User: The target is an HMA domain-containing protein from Bacteroidales.

Target sequence: MKFKTNAKCGGCVAAIGAKLNKLVKEDQWYIDLKSPEKVLEVTADIPAGTVVAAVTEAGFKAEQL

Starting nanobody, numbered sequentially along the chain: EVQLVESGGGLVQPGGSLRLSCAASGFNFDYYGMSWVRQAPGKGLEWIGRIYSSGRTAYNPSLESLVTISRDNSKNTLYLQMNSLRAEDTATYYCARYIGGLRYYGLENMDYWGQGTTVTVSS

The predicted pose of the binder on its target:
Amino acid sequence: MKFKTNAKCGGCVAAIGAKLNKLVKEDQWYIDLKSPEKVLEVTADIPAGTVVAAVTEAGFKAEQL
Amino acid sequence: EVQLVESGGGLVQPGGSLRLSCAASGFNFDYYGMSWVRQAPGKGLEWIGRIYSSGRTAYNPSLESLVTISRDNSKNTLYLQMNSLRAEDTATYYCARYIGGLRYYGLENMDYWGQGTTVTVSS
């Protein structure tokens, strides 16, 4: 699964990770901060809506691509 | 609450070996990566390496031949094996929880740190 996000820095990634790591393992997700859309990749088998909810709870936005 | 407690530090002679432990509690240990970091007296932090939740490892290239990181998820424990110790390895050694989400090495994305255990390499 891939999502565009508004994460801008390592601190944003850490905040998202604090929520995501309750649901998935640390090596099952990755945010490409070098990409224009700050793409979040999730390889775990969970619903996309669950990922969006976790990113929203962390204070950020996610939209599935 | 998240706690990380290092142990196993002490005085060791040059050329010796030492294994450090990091006991973790208050979180789902097998969901997180873990890192070892050290700080020699009067110096900055030096990243030693990381073990991912998968069990894969990544090391500081300058230390890779001297160290091995392992984990035992059934005991919620992280280990650092150090061999062929030298005086310059004298430092306080910390374990830290790695959050993940970035694909580069070093001191990034660690949110909880232990208190450290001191290793002194001296004759």

All structures and binding outcomes here are computed, with no measurements behind them.

For the first round, how does S53A alter the binder's interaction with the target?

Expert: The predicted interaction is essentially unaltered. In CDR2, S53 hydrogen-bonds to target E26 and D27. Alanine gives up those side-chain bonds but keeps the backbone bond to E26 and rests against target K25, so the hydroxyl seems dispensable. The starting design remains the running best.

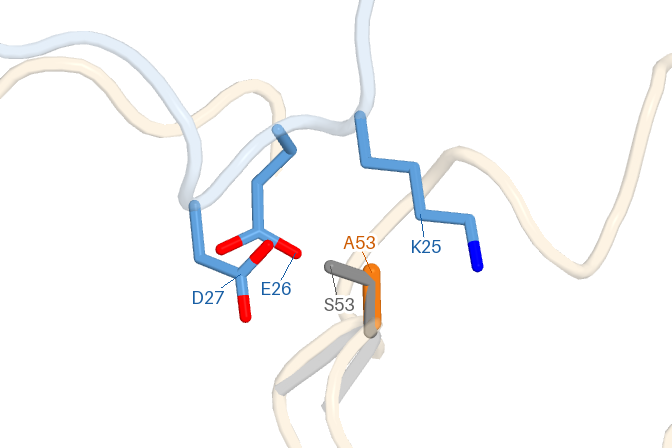
S53A near target K25, E26 and D27, with the old side chain gray, the new one orange and target residues blue. Each close-up shows one of several predicted models, with close polar atoms joined by dashes; the text goes by what most predictions agree on, which may be fewer bonds.

User: How does binding shift, if at all, with G101A?

Expert: Predicted binding shifts sharply downward. G101 in CDR3 forms a backbone-to-backbone hydrogen bond with target I31, and with alanine no reliable bound arrangement emerges. Such a close approach may leave no room for a methyl group.

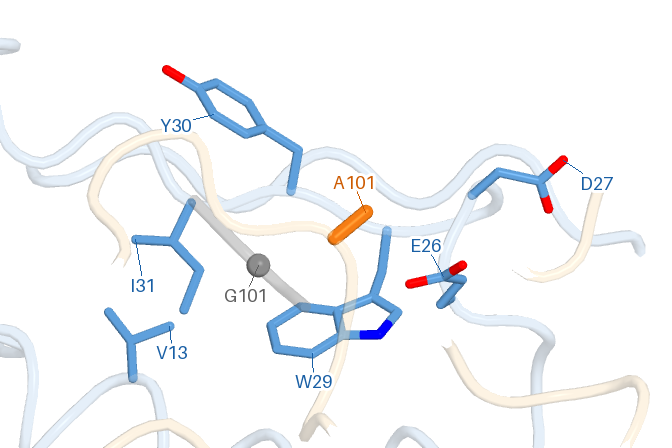
G101A with target W29, Y30 and I31.

User: Will the target be bound less tightly after S54R?

Expert: No, more tightly, the predictions say. S54 in CDR2 hydrogen-bonds to target D27. Arginine keeps the backbone bond, lies against D27, bonds to its backbone and forms a salt bridge with it, which plausibly explains the gain. Nearby, binder Y52 moves its contact from target E26 to D27, while S53 trades its D27 bond for one to the E26 backbone. S54R joins the running best.

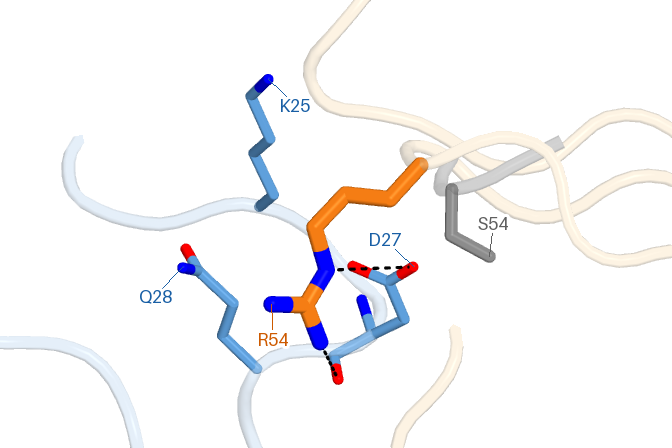
S54R with target K25, D27 and Q28.

User: Would Y104Q help or hurt?

Expert: Neither, really, in the predictions. Y104 in CDR3 only grazes target K34, and glutamine makes no lasting contact, so little seems to be at stake. Y104 stays.

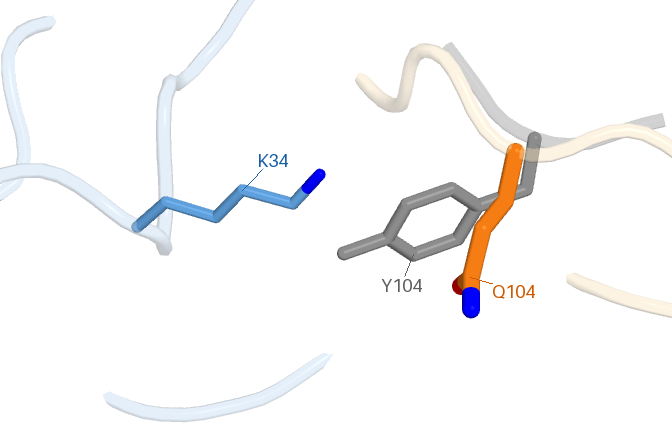
Y104Q with target K34.

User: Are Y31F and S53A together tolerated without loss of affinity?

Expert: Yes, with predicted affinity about unchanged. In CDR1, F31 keeps the tyrosine's contacts with target V24 and K25 and its backbone bond to E26, and adds K22 and L23. A53 loses the serine's side-chain bonds to E26 but retains the backbone bond. Neither hydroxyl looks essential, though the pair is not carried forward.

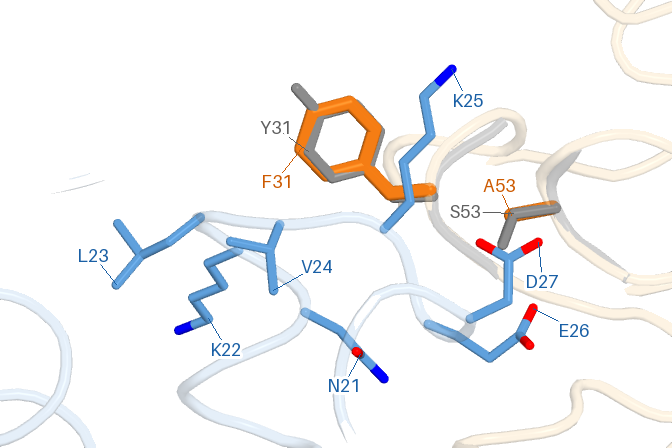
Y31F and S53A with target N21 through D27.

User: State how G101W alters the interaction.

Expert: The predicted interaction is greatly diminished. Where glycine pairs with the backbone of target I31, tryptophan leaves the binder without a convincing placement. Since alanine does the same, the position probably needs glycine's tiny size or backbone freedom.

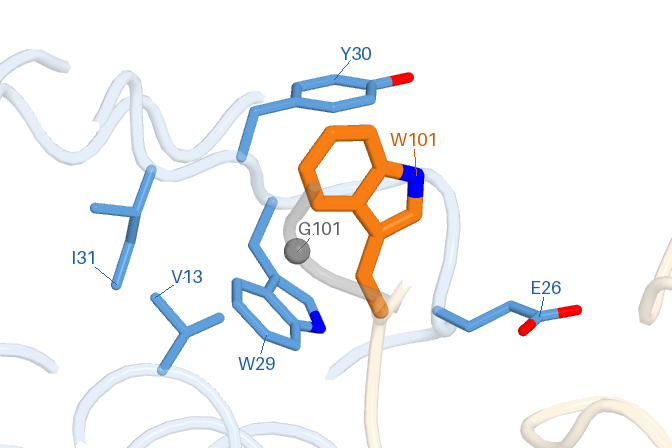
G101W with target V13, W29, Y30 and I31.

User: Which way, if any, does binding shift with Y52F plus S53D?

Expert: Far downward, as modelled. Y52 normally leans on target D27 and S53 bonds to E26, but this variant has no dependable docking. An aspartate beside those acidic residues could be repelled, although the round does not separate the two mutations.

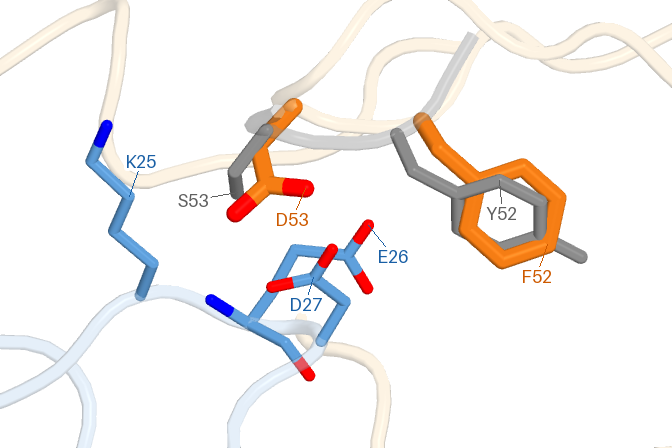
Y52F and S53D with target K25, E26 and D27.

User: Will the target be held less tightly after E108D and N109Q?

Expert: No, it is predicted to be held more tightly. In CDR3, position 108 has no persistent target contact with either side chain, and 109 only brushes target G10, V13 and A14 before and after. The contacts do not explain the gain, and neither mutation can be credited alone. Both join S54R in the running best.

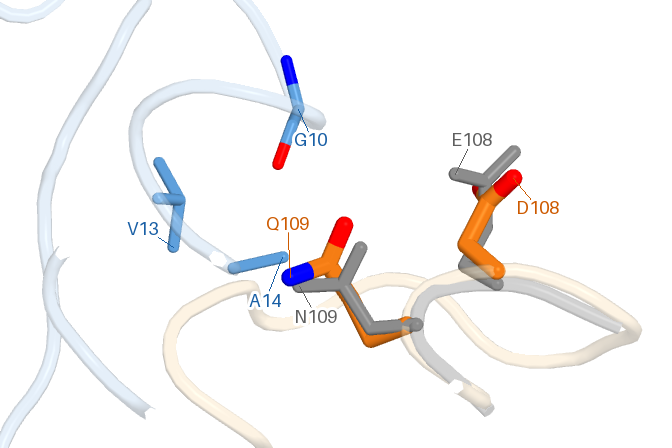
E108D and N109Q with target G10, V13 and A14.

User: Would Y98K help or hurt the interaction?

Expert: It is expected to hurt badly. Y98 in CDR3 sits against target E26, whereas lysine finds no stable partner despite its opposite charge. Binder Y31 and G100 gain backbone bonds to target N21, but Y52 and S53 lose contacts along K25 to D27. The ring may help seat that target loop.

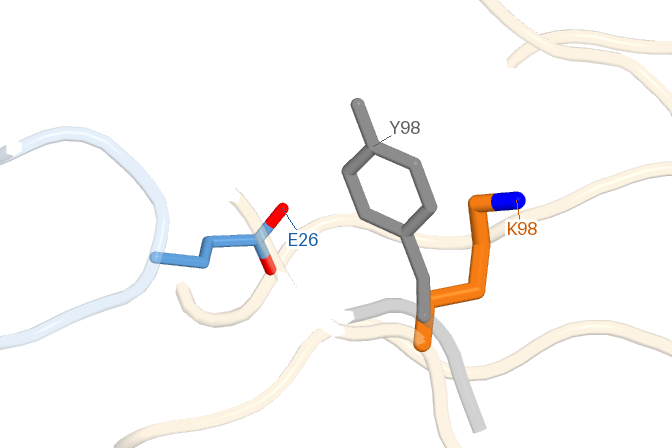
Y98K with target E26.

User: Is Y31F with I99G tolerated without loss of affinity?

Expert: No, much of the predicted affinity is lost. G99 keeps the backbone bond to target N21 but loses the isoleucine's packing against helix residues A14 and G17. F31 retains target V24, K25 and E26 but lacks the K22 and L23 contacts that Y31 now makes. Because Y31F is tolerated alongside S53A, I99G is the likelier cause, though it is not isolated here.

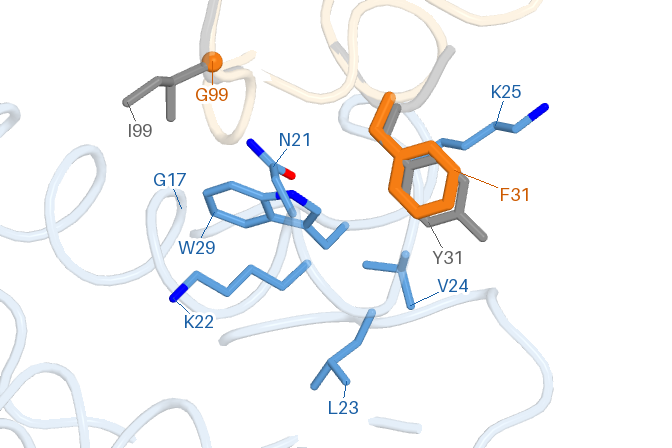
Y31F and I99G with target G17 and N21 through K25.

User: How do Y32F and G100L together alter the interaction?

Expert: They greatly diminish it in the predictions. Y32 in CDR1 rests on target N21, and G100 in CDR3 skims V13, E26 and W29. The variant yields no trustworthy complex. Leucine may crowd the interface, but the lost tyrosine hydroxyl could also matter.

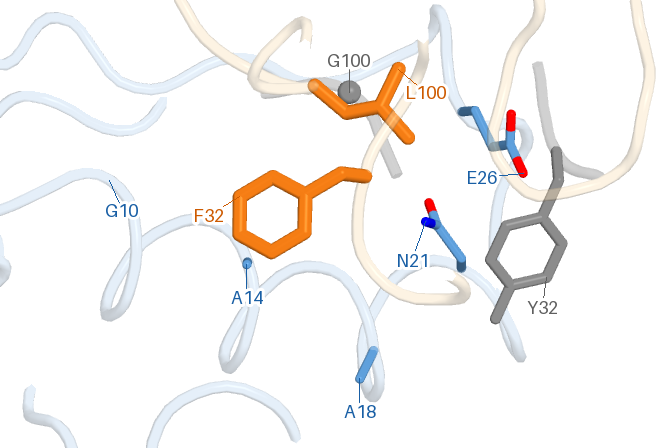
Y32F and G100L with target A14, A18, N21 and E26.

User: Can you tell me how binding shifts, if at all, with Q109D?

Expert: Computed binding shifts steeply downward. Q109 lies only lightly against target G10, V13 and A14, yet with aspartate the binder cannot be placed with confidence. A negative charge may be costly beside this uncharged patch, though such faint contacts leave the reason uncertain.

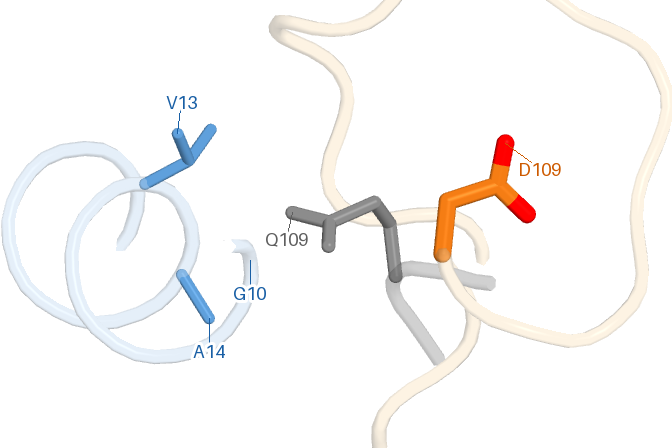
Q109D with target G10, V13 and A14.

User: Will the target be bound less tightly after Y32R?

Expert: Yes, far less tightly, by prediction. Arginine still touches target N21 as tyrosine does, but binder I99 loses its contact with target G17. The ring may support CDR3 against the helix, although this small change hardly explains so large a drop.

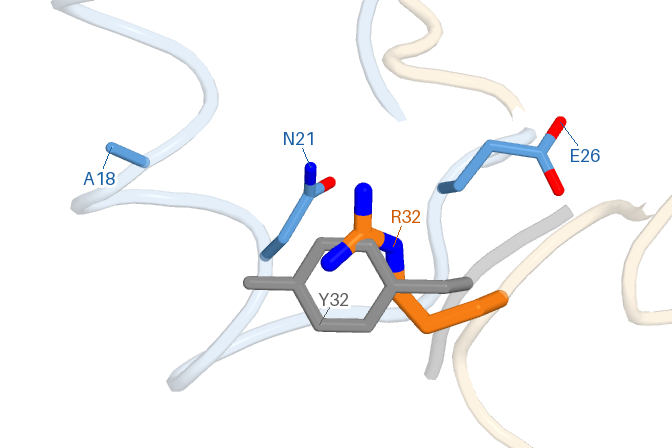
Y32R with target A18, N21 and E26.

User: Would Y52P combined with R103Y help or hurt?

Expert: The pair is predicted to hurt severely. Y52 lies against target E26 and D27, while proline scarcely reaches E26. Position 103 contacts target Y30 either way. Binder S53 and R54 lose some of their hold on K25 to D27, and new E26 contacts, including a salt bridge from binder R50, do not compensate. A distorted CDR2 is plausible, but R103Y may contribute.

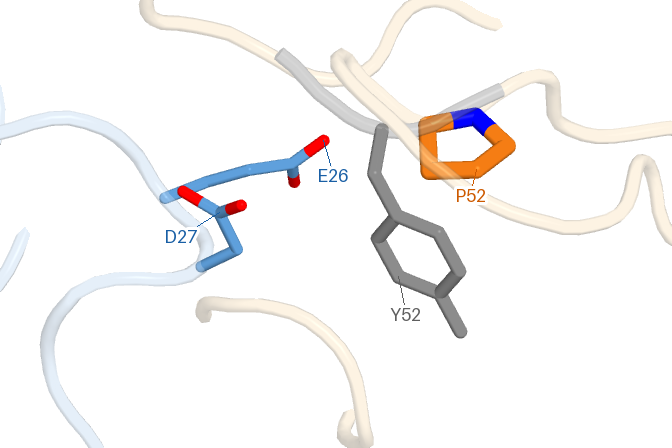
Y52P with target E26 and D27.

User: Is I99T tolerated without loss of affinity?

Expert: No, predicted affinity falls a long way. Threonine bonds to the backbone of target A14 and touches A18, replacing the isoleucine's packing against A14 and G17 and its backbone bond to N21. Binder Y52 and S53 also lose contacts. This helix face appears to prefer a larger, nonpolar side chain, consistent with the I99G round.

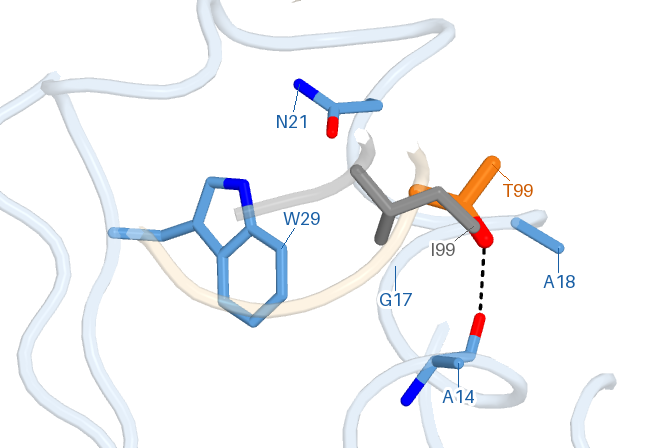
I99T with target A14, G17, A18 and N21.

User: State how S53Y alters the interaction.

Expert: The modelled interaction is strongly diminished. Serine fits closely against target K25 and E26, and tyrosine gives no credible binding geometry. The ring is probably too bulky for that space.

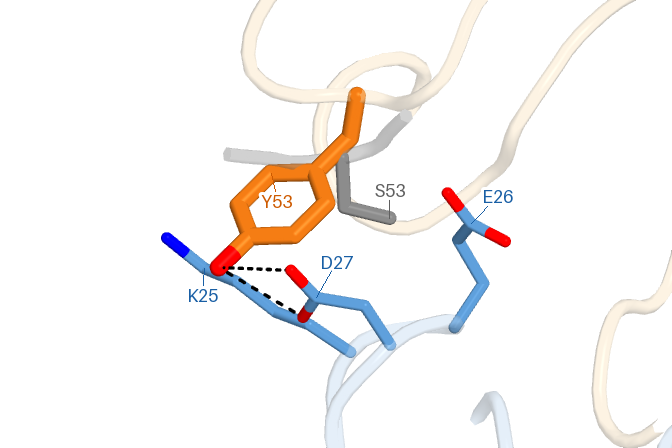
S53Y with target K25, E26 and D27.

User: How does binding shift, if at all, with S53A on the current running best?

Expert: It shows no real predicted shift. Alanine again sheds the side-chain bonds to target E26 while keeping the backbone bond and the K25 contact. Small size seems to matter more than the hydroxyl. The running best keeps S53.

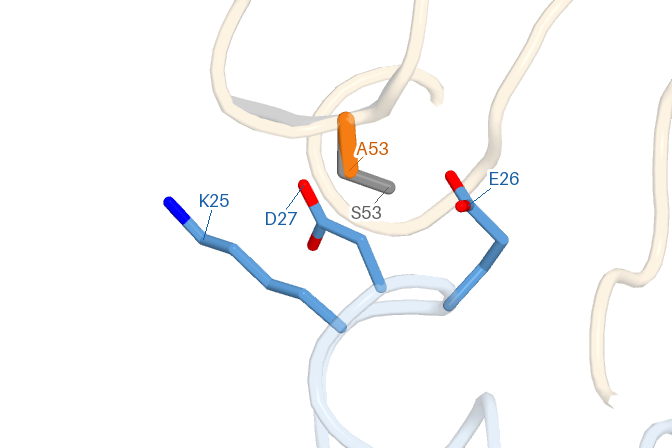
S53A with target K25, E26 and D27.

User: Will the target be held less tightly after R54D?

Expert: Yes, much less tightly, according to the predictions. Aspartate still touches target D27 and keeps the backbone bond, but the salt bridge gives way to neighboring negative charges. Arginine, serine and aspartate fare in the order that charge complementarity would suggest.

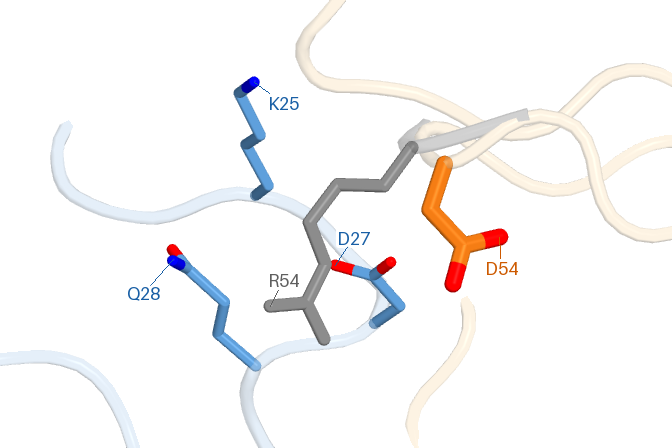
R54D with target K25, D27 and Q28.

User: Would L102F help or hurt?

Expert: It is expected to hurt a great deal. L102 in CDR3 nestles against target V13 and L33. Phenylalanine keeps V13 but contacts G10 instead of L33, and binder S53 swaps its bond to the E26 backbone for one to D27. The rigid ring probably fits this hydrophobic patch less well than leucine.

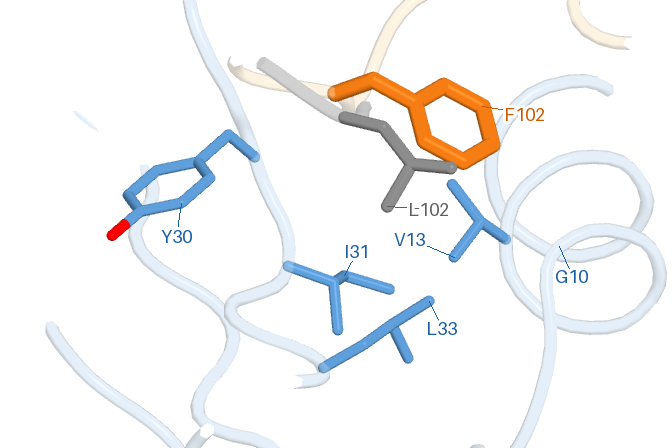
L102F with target G10, V13 and L33.

User: Which design is best overall, and what does this target want from a binder?

Expert: The best design carries S54R, E108D and N109Q: EVQLVESGGGLVQPGGSLRLSCAASGFNFDYYGMSWVRQAPGKGLEWIGRIYSRGRTAYNPSLESLVTISRDNSKNTLYLQMNSLRAEDTATYYCARYIGGLRYYGLDQMDYWGQGTTVTVSS

It is predicted to bind far better than the start, with moderate confidence in the modelled interface.

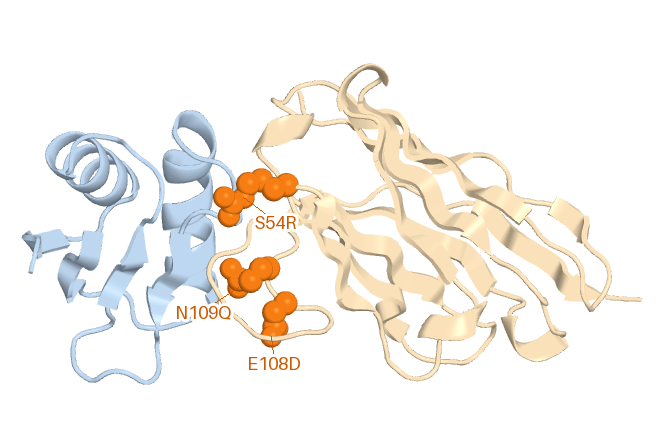
The final complex, with the target pale blue, the binder pale orange and the side chains that differ from the start as orange spheres.

At the target's acidic E26 and D27 loop, the predictions favor arginine at binder position 54, a small serine or alanine at 53, and keeping the tyrosines at 52 and 98. The backbones of binder residues 31, 33 and 53 bond to E26, and either tyrosine or phenylalanine appears acceptable at 31.

Along the target helix, they favor binder Y32 against N21 and a nonpolar I99 against A14 and G17. Binder G101 pairs with the target strand at I31, L102 spans V13 and L33, and R103 rests on Y30. The binder's D108 and Q109 are favored as a pair, for unclear reasons.

The predictions argue against aspartate at 54 or 109, bulk at 53, any side chain at 101, a smaller or polar residue at 99, phenylalanine at 102, and trading the rings at 32 or 98 for positive charges.